Antibody variants against protein translation factor SUI1 homolog

The surface that this antibody Fv covers on protein translation factor SUI1 homolog is made of two helical stretches and their neighboring loops. It combines a hydrophobic patch with a polar border rich in lysines. All structures and binding outcomes described here are computed predictions, and none comes from an assay.

Target sequence: MVDSDIQIPTSFDPFAEAEITDATGSTKEYVHIRIQQRNGRKSLTTVQGLKKELSYDKILKDLKKALCCNGTVVNDKELGKVIQLQGDQRKNVSTFIVQAGIVKKDQIKVHNF

Starting Fv: VH: QVQLQESGPGLVKPSETLSLTCTVSGFSEDIYRYHWVRQAPGKGLEWLGVIYPDGQTHYNTPFTSRLTISVDTSKNQFSLKLSSVTAADTAVYYCARPSFSDPQHWGQGTLVTVSS VL: EIVLTQSPDFQSVTPKEKVTITCRASQSVLILMHWYQQKPDQSPKLLIKRADDLESGIPSRFSGSGSGTDFTLTINSLEAEDAATYYCQQFFVDQNTFGQGTKLEIK

Backbone model:
């Protein structure tokens, strides 16, 4: 049986791409928006690098409402606080955080699979 | 605490250039946008444009040929110039700083009358 | 351009009544909609941020709801001081727009 929802070929590892990007963008000047895939159809969008002074809980609440999705804030040892959103929310979260005045458009890096 | 104050001439002659300044106390070059909004007497609010501290702008379409918004970060000031004015440009002009986390701030507004 | 249409344009209301004002966007703006109150000879005053987030210092009788294209401002138990003109504003795109306004008067 062939999965019609087959993801990017197995030679393309989203975690490997994320690791490479993290090594090159270690500064806090950019907000990184990434997509991660696990177990077939489940996708997660991550938002990393928002300023520490921001209320992550309020931003997450508004994003979940605007995007009609589940989400959480996680603390990563290396990356700090990271917002996780259910699904591929890369475009919608980018629009939200720019237009809400949280981040400038030229300070966002959106990563593909 | 952030405060915004509009200043400039209250009377401008037709065909001349309306020029206003918004002075921001506590100004930061960071992620804030600054808007210009106007309201003709007895009318609704009309958005004119936005500027970032780095000088990027976006203008309301009817005004793109006449409107210039600029920033002077050394003086914590944003400026508005509207050329070729007519009586239809008579309005109270506001500057405003919307923010996600902080209280939103508006200037008190300044009336500009276009009259001979 | 995203057009915002408010309803009603004008309403005469009795104190303590519940008032509902609507704002419809010509396309989805997610939750990137603010509500303002403006009294004569005053600057606009932000009431509701991002559809339903009550601004600090605004009485709890004010509430907002909606997402996408349909938004509502509700005033529970209207007070005389709420006589004003109310505006919605979208900031989903760089070219912001305001609704045409809704004027509330006290009977």
């Amino acid at each position: 049986m062939v999965d019609s929802d087959i993801q990017i070929p197995t030679s393309f590892d989203p975690f490997a791409e994320a690791e490479i990007t993290d090594a090159t963008g270690s500064t806090k000047e950019y907000v990184h928006i990434r997509i991660q895939q696990r177990n077939g159809r489940k996708s997660l969008t991550t938002v990393q690098g928002l300023k520490k002074e921001l209320s992550y809980d309020k931003i997450l609440k508004d994003l979940k409402k605007a995007l009609c999705c589940n989400g959480t804030v996680v603390n990563d040892k290396e990356l700090g606080k990271v917002i996780q959103l259910q699904g591929d929310q890369r475009k919608n979260v980018s629009t939200f955080i720019v237009q809400a005045g949280i981040v400038k458009k030229d300070q966002i890096k959106v990563h593909n699979f | 605490q952030v405060q915004l104050q509009e200043s400039g001439p209250g009377l401008v002659k037709p065909s001349e250039t309306l020029s206003l300044t918004c002075t921001v106390s506590g100004f930061s070059e960071d992620i804030y946008r600054y808007h210009w909004v106007r309201q003709a007497p007895g009318k609704g609010l009309e958005w004119l444009g936005v500027i970032y501290p780095d000088g990027q702008t976006h203008y309301n379409t009817p005004f793109t040929s006449r409107l210039t918004i600029s920033v002077d970060t050394s003086k914590n000031q944003f400026s508005l110039k509207l050329s070729s004015v007519t009586a239809a440009d008579t309005a109270v002009y506001y500057c405003a700083r919307p923010s996600f986390s902080d209280p939103q701030h508006w200037g008190q507004g300044t009336l500009v009358t276009v009259s001979s | 351009e995203i057009v915002l249409t408010q309803s009603p344009d004008f309403q005469s209301v009795t104190p303590k009544e519940k008032v509902t004002i609507t704002c419809r966007a010509s396309q989805s703006v997610l939750i990137l909609m603010h509500w303002y109150q403006q009294k004569p000879d005053q600057s606009p005053k932000l009431l509701i941020k991002r559809a339903d987030d009550l601004e600090s210092g605004i009485p709890s009788r004010f509430s907002g709801s909606g997402s996408g294209t349909d938004f509502t401002l509700t005033i529970n138990s209207l007070e005389a001081e709420d006589a004003a003109t109310y505006y919605c504003q979208q900031f989903f795109v760089d070219q912001n727009t305001f609704g045409q306004g809704t004027k509330l008067e006290i009977k």

Binder residues are marked HC for the heavy chain or LC for the light chain, and numbering is sequential along each chain. At the start, HC F100 and LC I31 and L32 cover the patch around target I59, F96, A100 and I102. LC R50, D52 and D53 form salt bridges with target D62, K65 and K58, respectively, and HC R33 hydrogen-bonds to the backbone of target V98. Each design is built from, and compared with, the best one so far, called the baseline.

The first design carries HC P53D, and predicted affinity increases. The proline, in CDR-H2, has no lasting contact with the target, whereas the aspartate lies against target K104 and forms a salt bridge with it. Pairing an acid with this loop lysine probably explains the gain. The change enters the baseline.

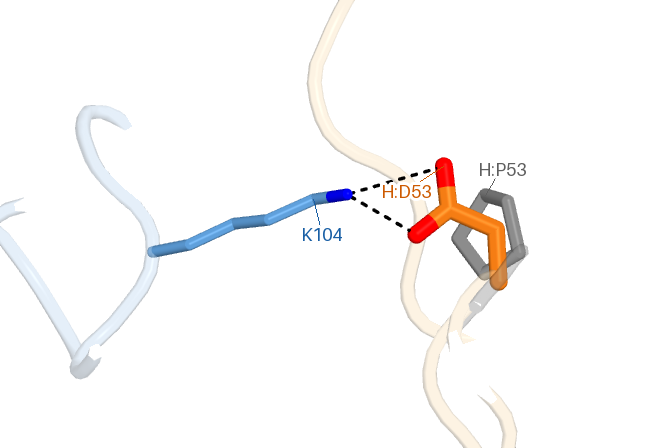
HC P53D beside target K104, with the old side chain in gray, the new one in orange and the target in blue. These views use one predicted model apiece and draw its polar contacts as dashes; the text goes by what most predictions agree on, which may be fewer bonds.

LC V93L is predicted to weaken binding greatly. The valine, in CDR-L3, only grazes target Q99, yet with leucine the Fv cannot be placed reliably on the target. So slight a contact does not explain the loss, though the longer side chain may be hard to accommodate. Valine stays.

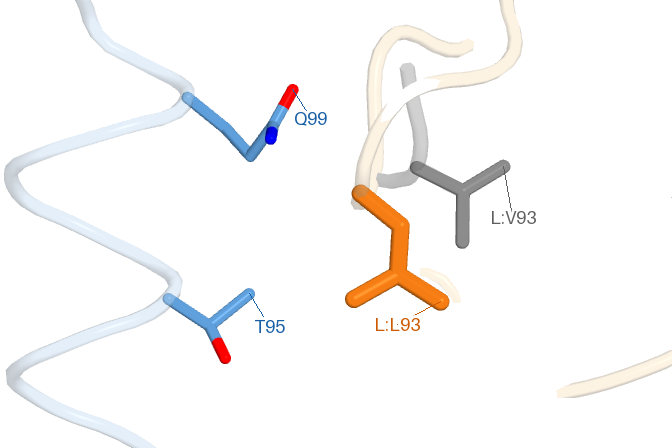
LC V93L, laid onto the baseline pose, with target T95 and Q99.

With LC I31M, the Fv is a much poorer predicted binder. This CDR-L1 isoleucine touches both helical stretches, at target D62, K65, A66 and F96. The methionine variant has no dependable bound model. Methionine is also hydrophobic, but a long, flexible chain may fill this space less well than a compact, branched one. The change is dropped.

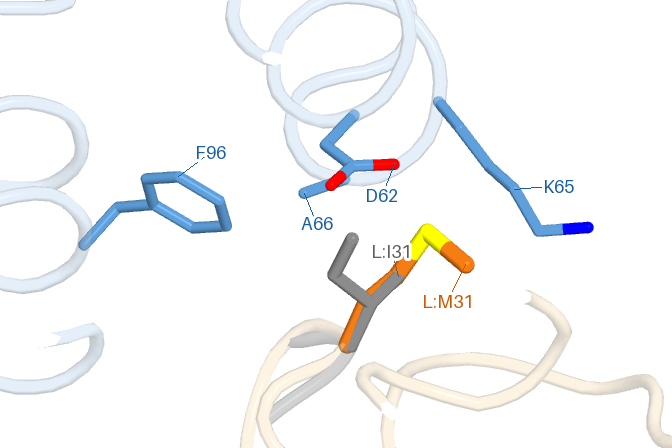
LC I31M, overlaid on the baseline pose, among target D62, K65, A66 and F96.

HC R33Q is computed to be strongly unfavorable. In the baseline, this CDR-H1 arginine rests on target Q99 and hydrogen-bonds to its backbone. Glutamine can also donate hydrogen bonds, but it is shorter and uncharged, and may be a poor partner for the carbonyls at a helix end. Its own contacts are uncertain, and arginine is kept.

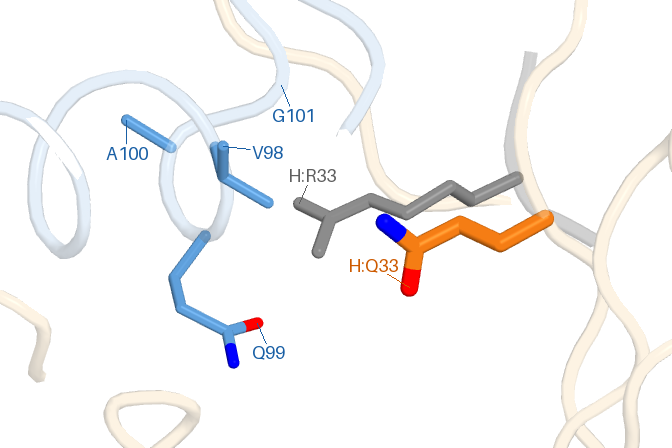
HC R33Q next to target V98, Q99, A100 and G101.

When HC R33Q is combined with HC Q56D and LC R50H, predicted affinity decreases sharply. HC Q56 has no regular target partner, but LC R50, in CDR-L2, pairs with target D62 and leans on target F96. No trustworthy complex emerges, and the set is discarded. Since HC R33Q alone causes a large predicted loss, we learn little about the other two changes.

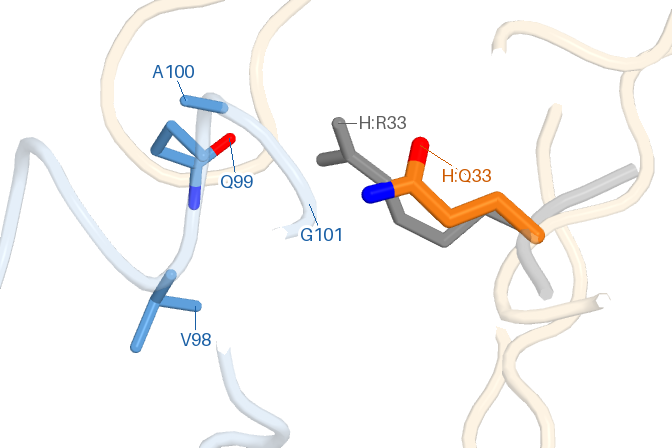
HC R33Q from the combined design, laid onto the baseline pose, with target V98 through G101.

The next design alters CDR-L3 with LC F92T, V93Q and D94L, and it is a far poorer predicted binder. In the baseline, LC F92 lies against target T95, LC V93 and D94 brush target Q99, and LC D94 just reaches target K105. The variant's placement is unresolved. Losing a ring, or an acid near a lysine, could matter, but the effects cannot be separated. The baseline stands.

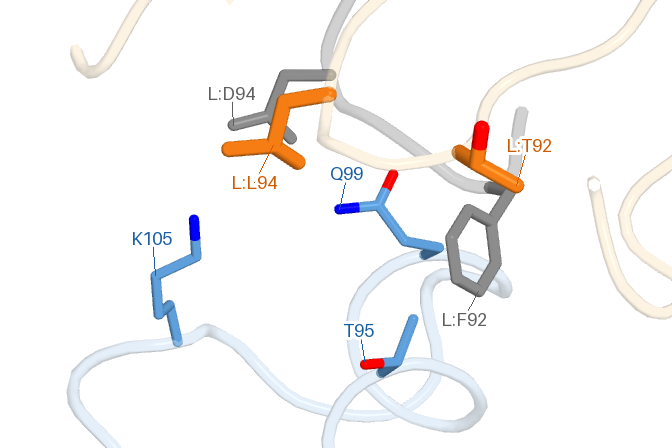
LC D94L and F92T, superimposed on the baseline pose, with target T95, Q99 and K105.

Together, HC F100W, LC R50N and LC F91N are predicted to weaken binding markedly. HC F100, in CDR-H3, sits against target K58, I59, A100 and I102, LC R50 supplies the salt bridge to target D62, and LC F91 covers target Q99. Disturbing all three sites leaves no reliable model, and no single change can be blamed. None is retained.

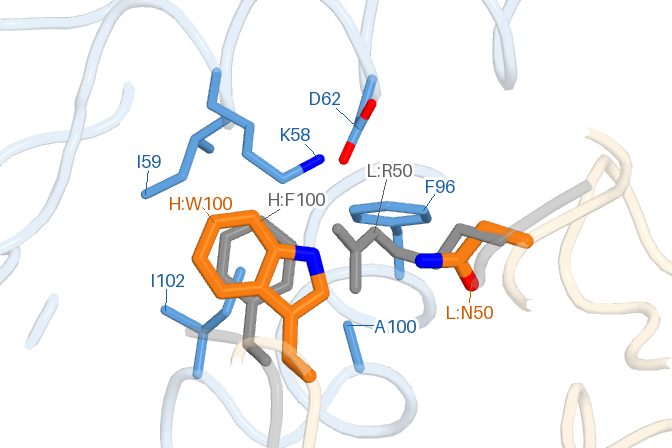
HC F100W and LC R50N with target K58, I59, D62, F96, A100 and I102.

LC L30Y brings a large decrease in predicted affinity. The CDR-L1 leucine rests on target N92, in a helix, while the tyrosine variant finds no convincing bound arrangement. A larger, rigid ring may not fit there, so leucine remains.

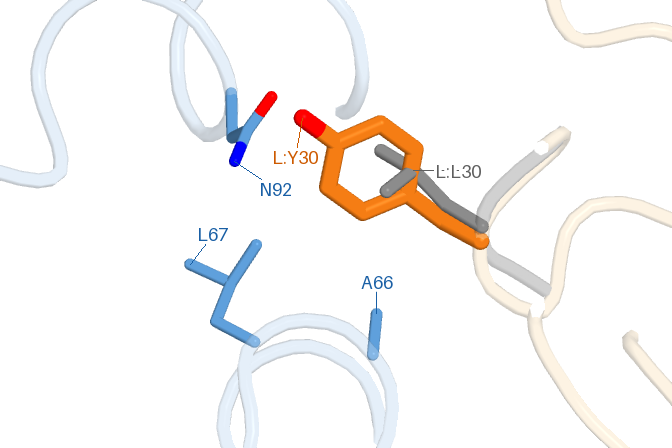
LC L30Y, laid onto the baseline pose, near target A66, L67 and N92.

The combination of HC F100T, LC R50G and LC D94A is computed to be highly unfavorable. All three shrink a side chain, removing the ring on the hydrophobic patch, the partner of target D62 and the acid near target K105. Lost packing and charge pairing are plausible causes, although the new complex is too uncertain to inspect. The baseline is unchanged.

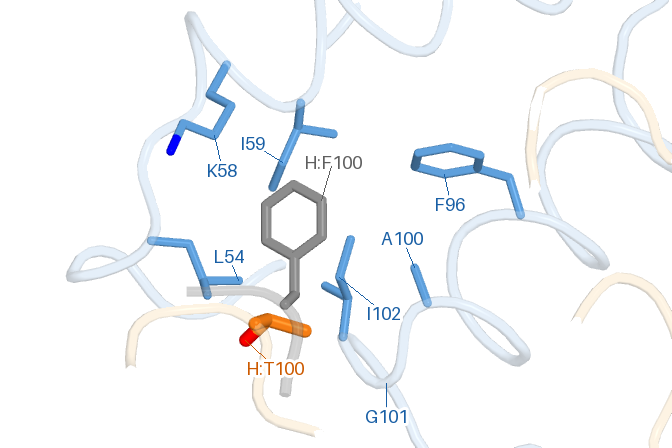
HC F100T, overlaid on the baseline pose, with target residues including K58, I59, F96, A100 and I102.

HC F100R leaves predicted affinity about the same. The phenylalanine's contacts with target K58, I59, A100 and I102 give way to an arginine lying against target G101. The contacts do not explain why this trade costs so little, but it warns us against calling the ring indispensable. The baseline keeps phenylalanine.

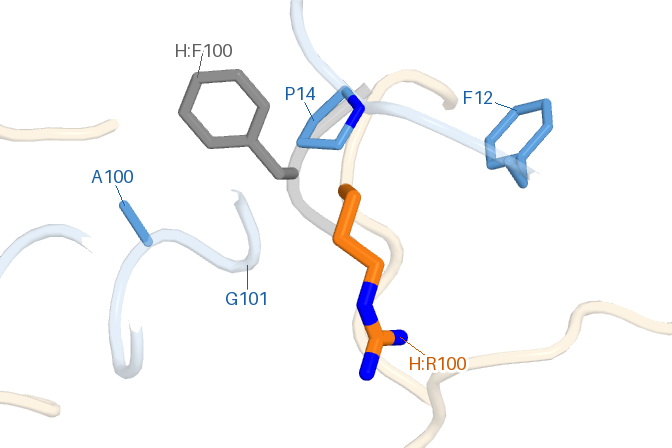
HC F100R, with the old binder laid onto the new pose, beside target F12, P14, A100 and G101.

With HC Y32R, H58Y and F100Y together, predicted affinity increases greatly. HC Y100 keeps the phenylalanine's packing and adds a hydrogen bond to target D62. In CDR-H2, HC Y58 hydrogen-bonds to target K105, where histidine had no stable contact. HC position 32 has no steady partner before or after. Nearby, HC I31 gains packing against target I102, and HC R33 gains a bond to the backbone of target A100 while losing its packing on target Q99. The tyrosines plausibly help by reaching charged side chains with their hydroxyls, but no change is tested alone. All three join the baseline.

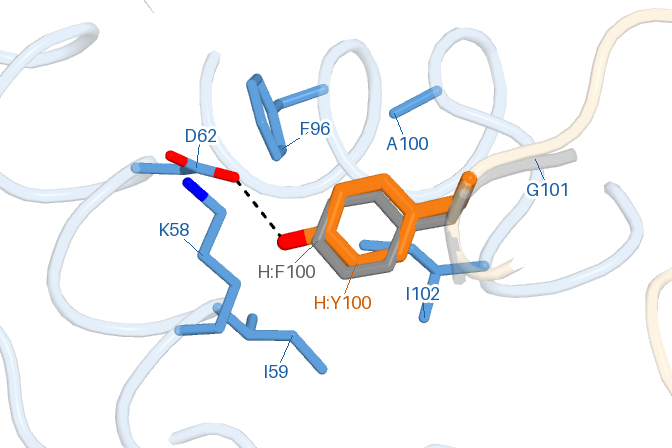
HC F100Y among target K58, I59, D62, F96, A100, G101 and I102.

HC R33H gives a much poorer predicted binder. Arginine now bonds to the backbone of target Q99 and A100, whereas histidine merely skims target G101. The salt bridge from HC D53 to target K104 also disappears, as does a hydrogen bond from LC D94 to target Q99. This suggests that arginine, which stays, helps hold neighboring contacts in register.

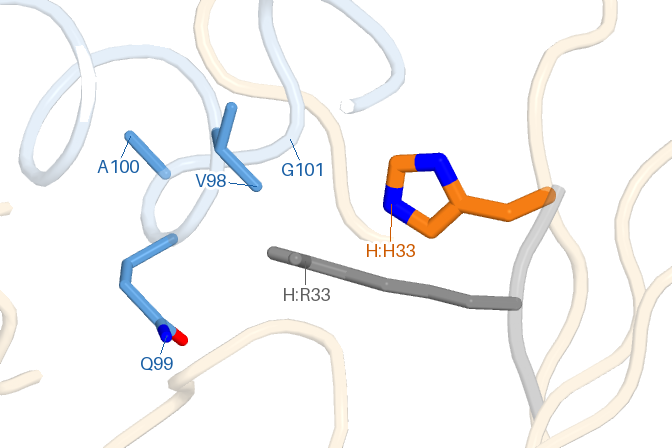
HC R33H beside target V98, Q99, A100 and G101.

LC R50N on its own is predicted to weaken binding severely. Arginine pairs with target D62 and contacts target F96, while asparagine hardly reaches target D62. HC R33 also loses its bond to the backbone of target A100. The reach and charge of LC R50 apparently outweigh any repulsion from nearby target K58, and it is retained.

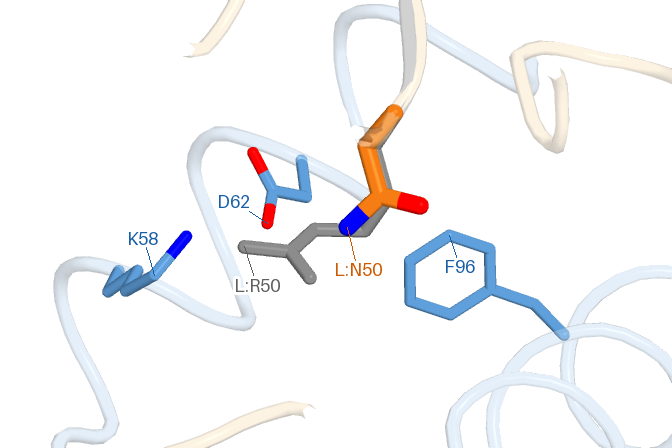
LC R50N with target K58, D62 and F96.

For HC R33L, predicted affinity decreases. Leucine cannot make the arginine's side-chain hydrogen bonds; it settles against target G101, and the Fv shifts. HC I31 trades target V103 and K104 for target L54. Target K104 loses its salt bridge to HC D53 but gains packing from HC Y52 and a hydrogen bond from HC Q56. These contacts seem to compensate only in part, and the baseline holds.

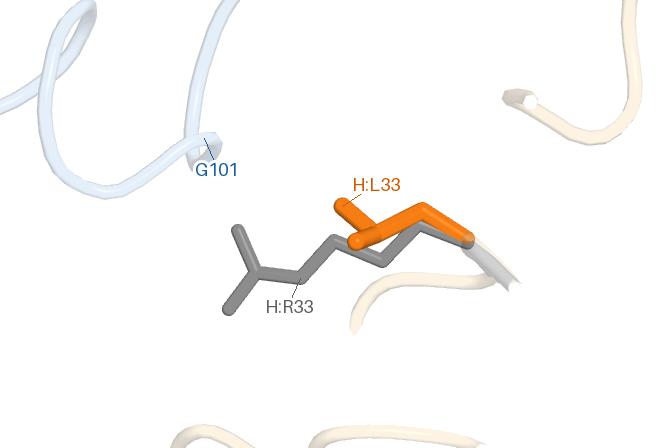
HC R33L near target G101, with the old binder laid onto the new pose.

LC I31F is computed to be very unfavorable. Isoleucine fits among target D62, K65, A66 and F96, and with phenylalanine no credible complex is found. As methionine also fares badly, the site probably selects for shape as well as hydrophobicity. Isoleucine stays.

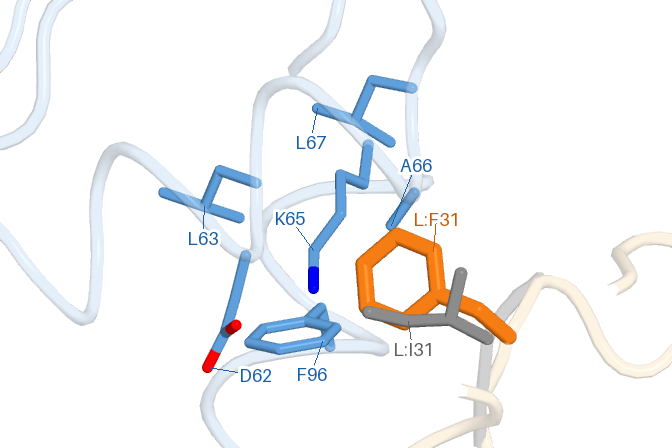
LC I31F, laid onto the baseline pose, with target D62, L63, K65, A66, L67 and F96.

LC V93T is predicted to strengthen binding. Threonine, like valine, only brushes target Q99. Elsewhere, LC L32 gains contact with target A100, and HC R33 loses its bond to that residue's backbone. These contacts do not clearly explain the gain. Unlike leucine, threonine preserves valine's small, beta-branched shape, and its hydroxyl may suit a polar edge. The change is carried forward.

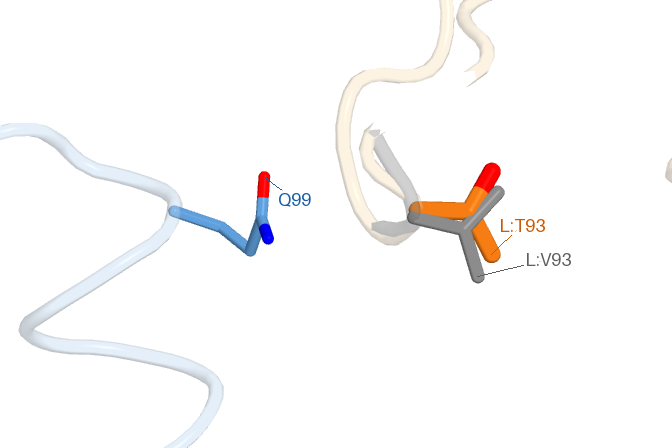
LC V93T beside target Q99.

The design with LC V93T is the best overall and a far better predicted binder than the start. It also carries HC Y32R, P53D, H58Y and F100Y, and its interface is modelled with confidence.

Its sequence: VH: QVQLQESGPGLVKPSETLSLTCTVSGFSEDIRRYHWVRQAPGKGLEWLGVIYDDGQTYYNTPFTSRLTISVDTSKNQFSLKLSSVTAADTAVYYCARPSYSDPQHWGQGTLVTVSS VL: EIVLTQSPDFQSVTPKEKVTITCRASQSVLILMHWYQQKPDQSPKLLIKRADDLESGIPSRFSGSGSGTDFTLTINSLEAEDAATYYCQQFFTDQNTFGQGTKLEIK

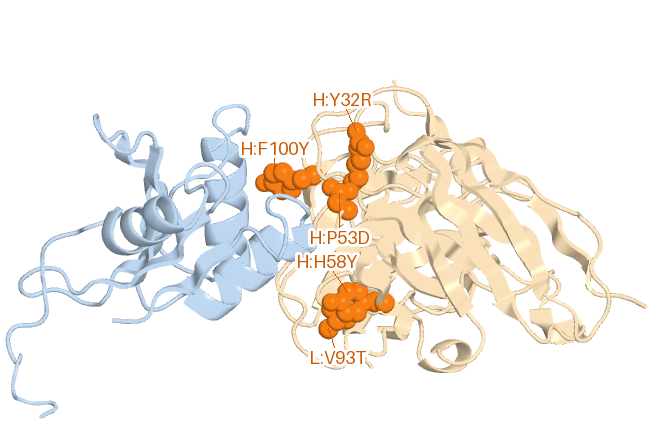
The whole final complex, with the target in pale blue, the binder in pale orange and side chains that differ from the start as orange spheres.

Against this target, the predictions favor close hydrophobic packing bordered by matched charges. On the helices, they favor compact aliphatic side chains at LC 30 and 31, and a long, positive arginine at LC 50 for target D62. At HC 33, arginine reaches the target backbone around V98 to A100 and outperforms every replacement tried. The best model also retains packing from HC I31 and LC L32, F91 and F92, and salt bridges from LC D52 and D53, though none of these is tested singly.

Toward the lysine-bearing loop, the predictions favor an acid at HC 53 for target K104. Tyrosines at HC 58 and 100, bonding to target K105 and D62, are favored as a set with HC R32, and small, polar threonine is preferred at LC 93. The predictions argue against longer or bulkier side chains at LC 30, 31 and 93, and against giving up the arginine at either HC 33 or LC 50.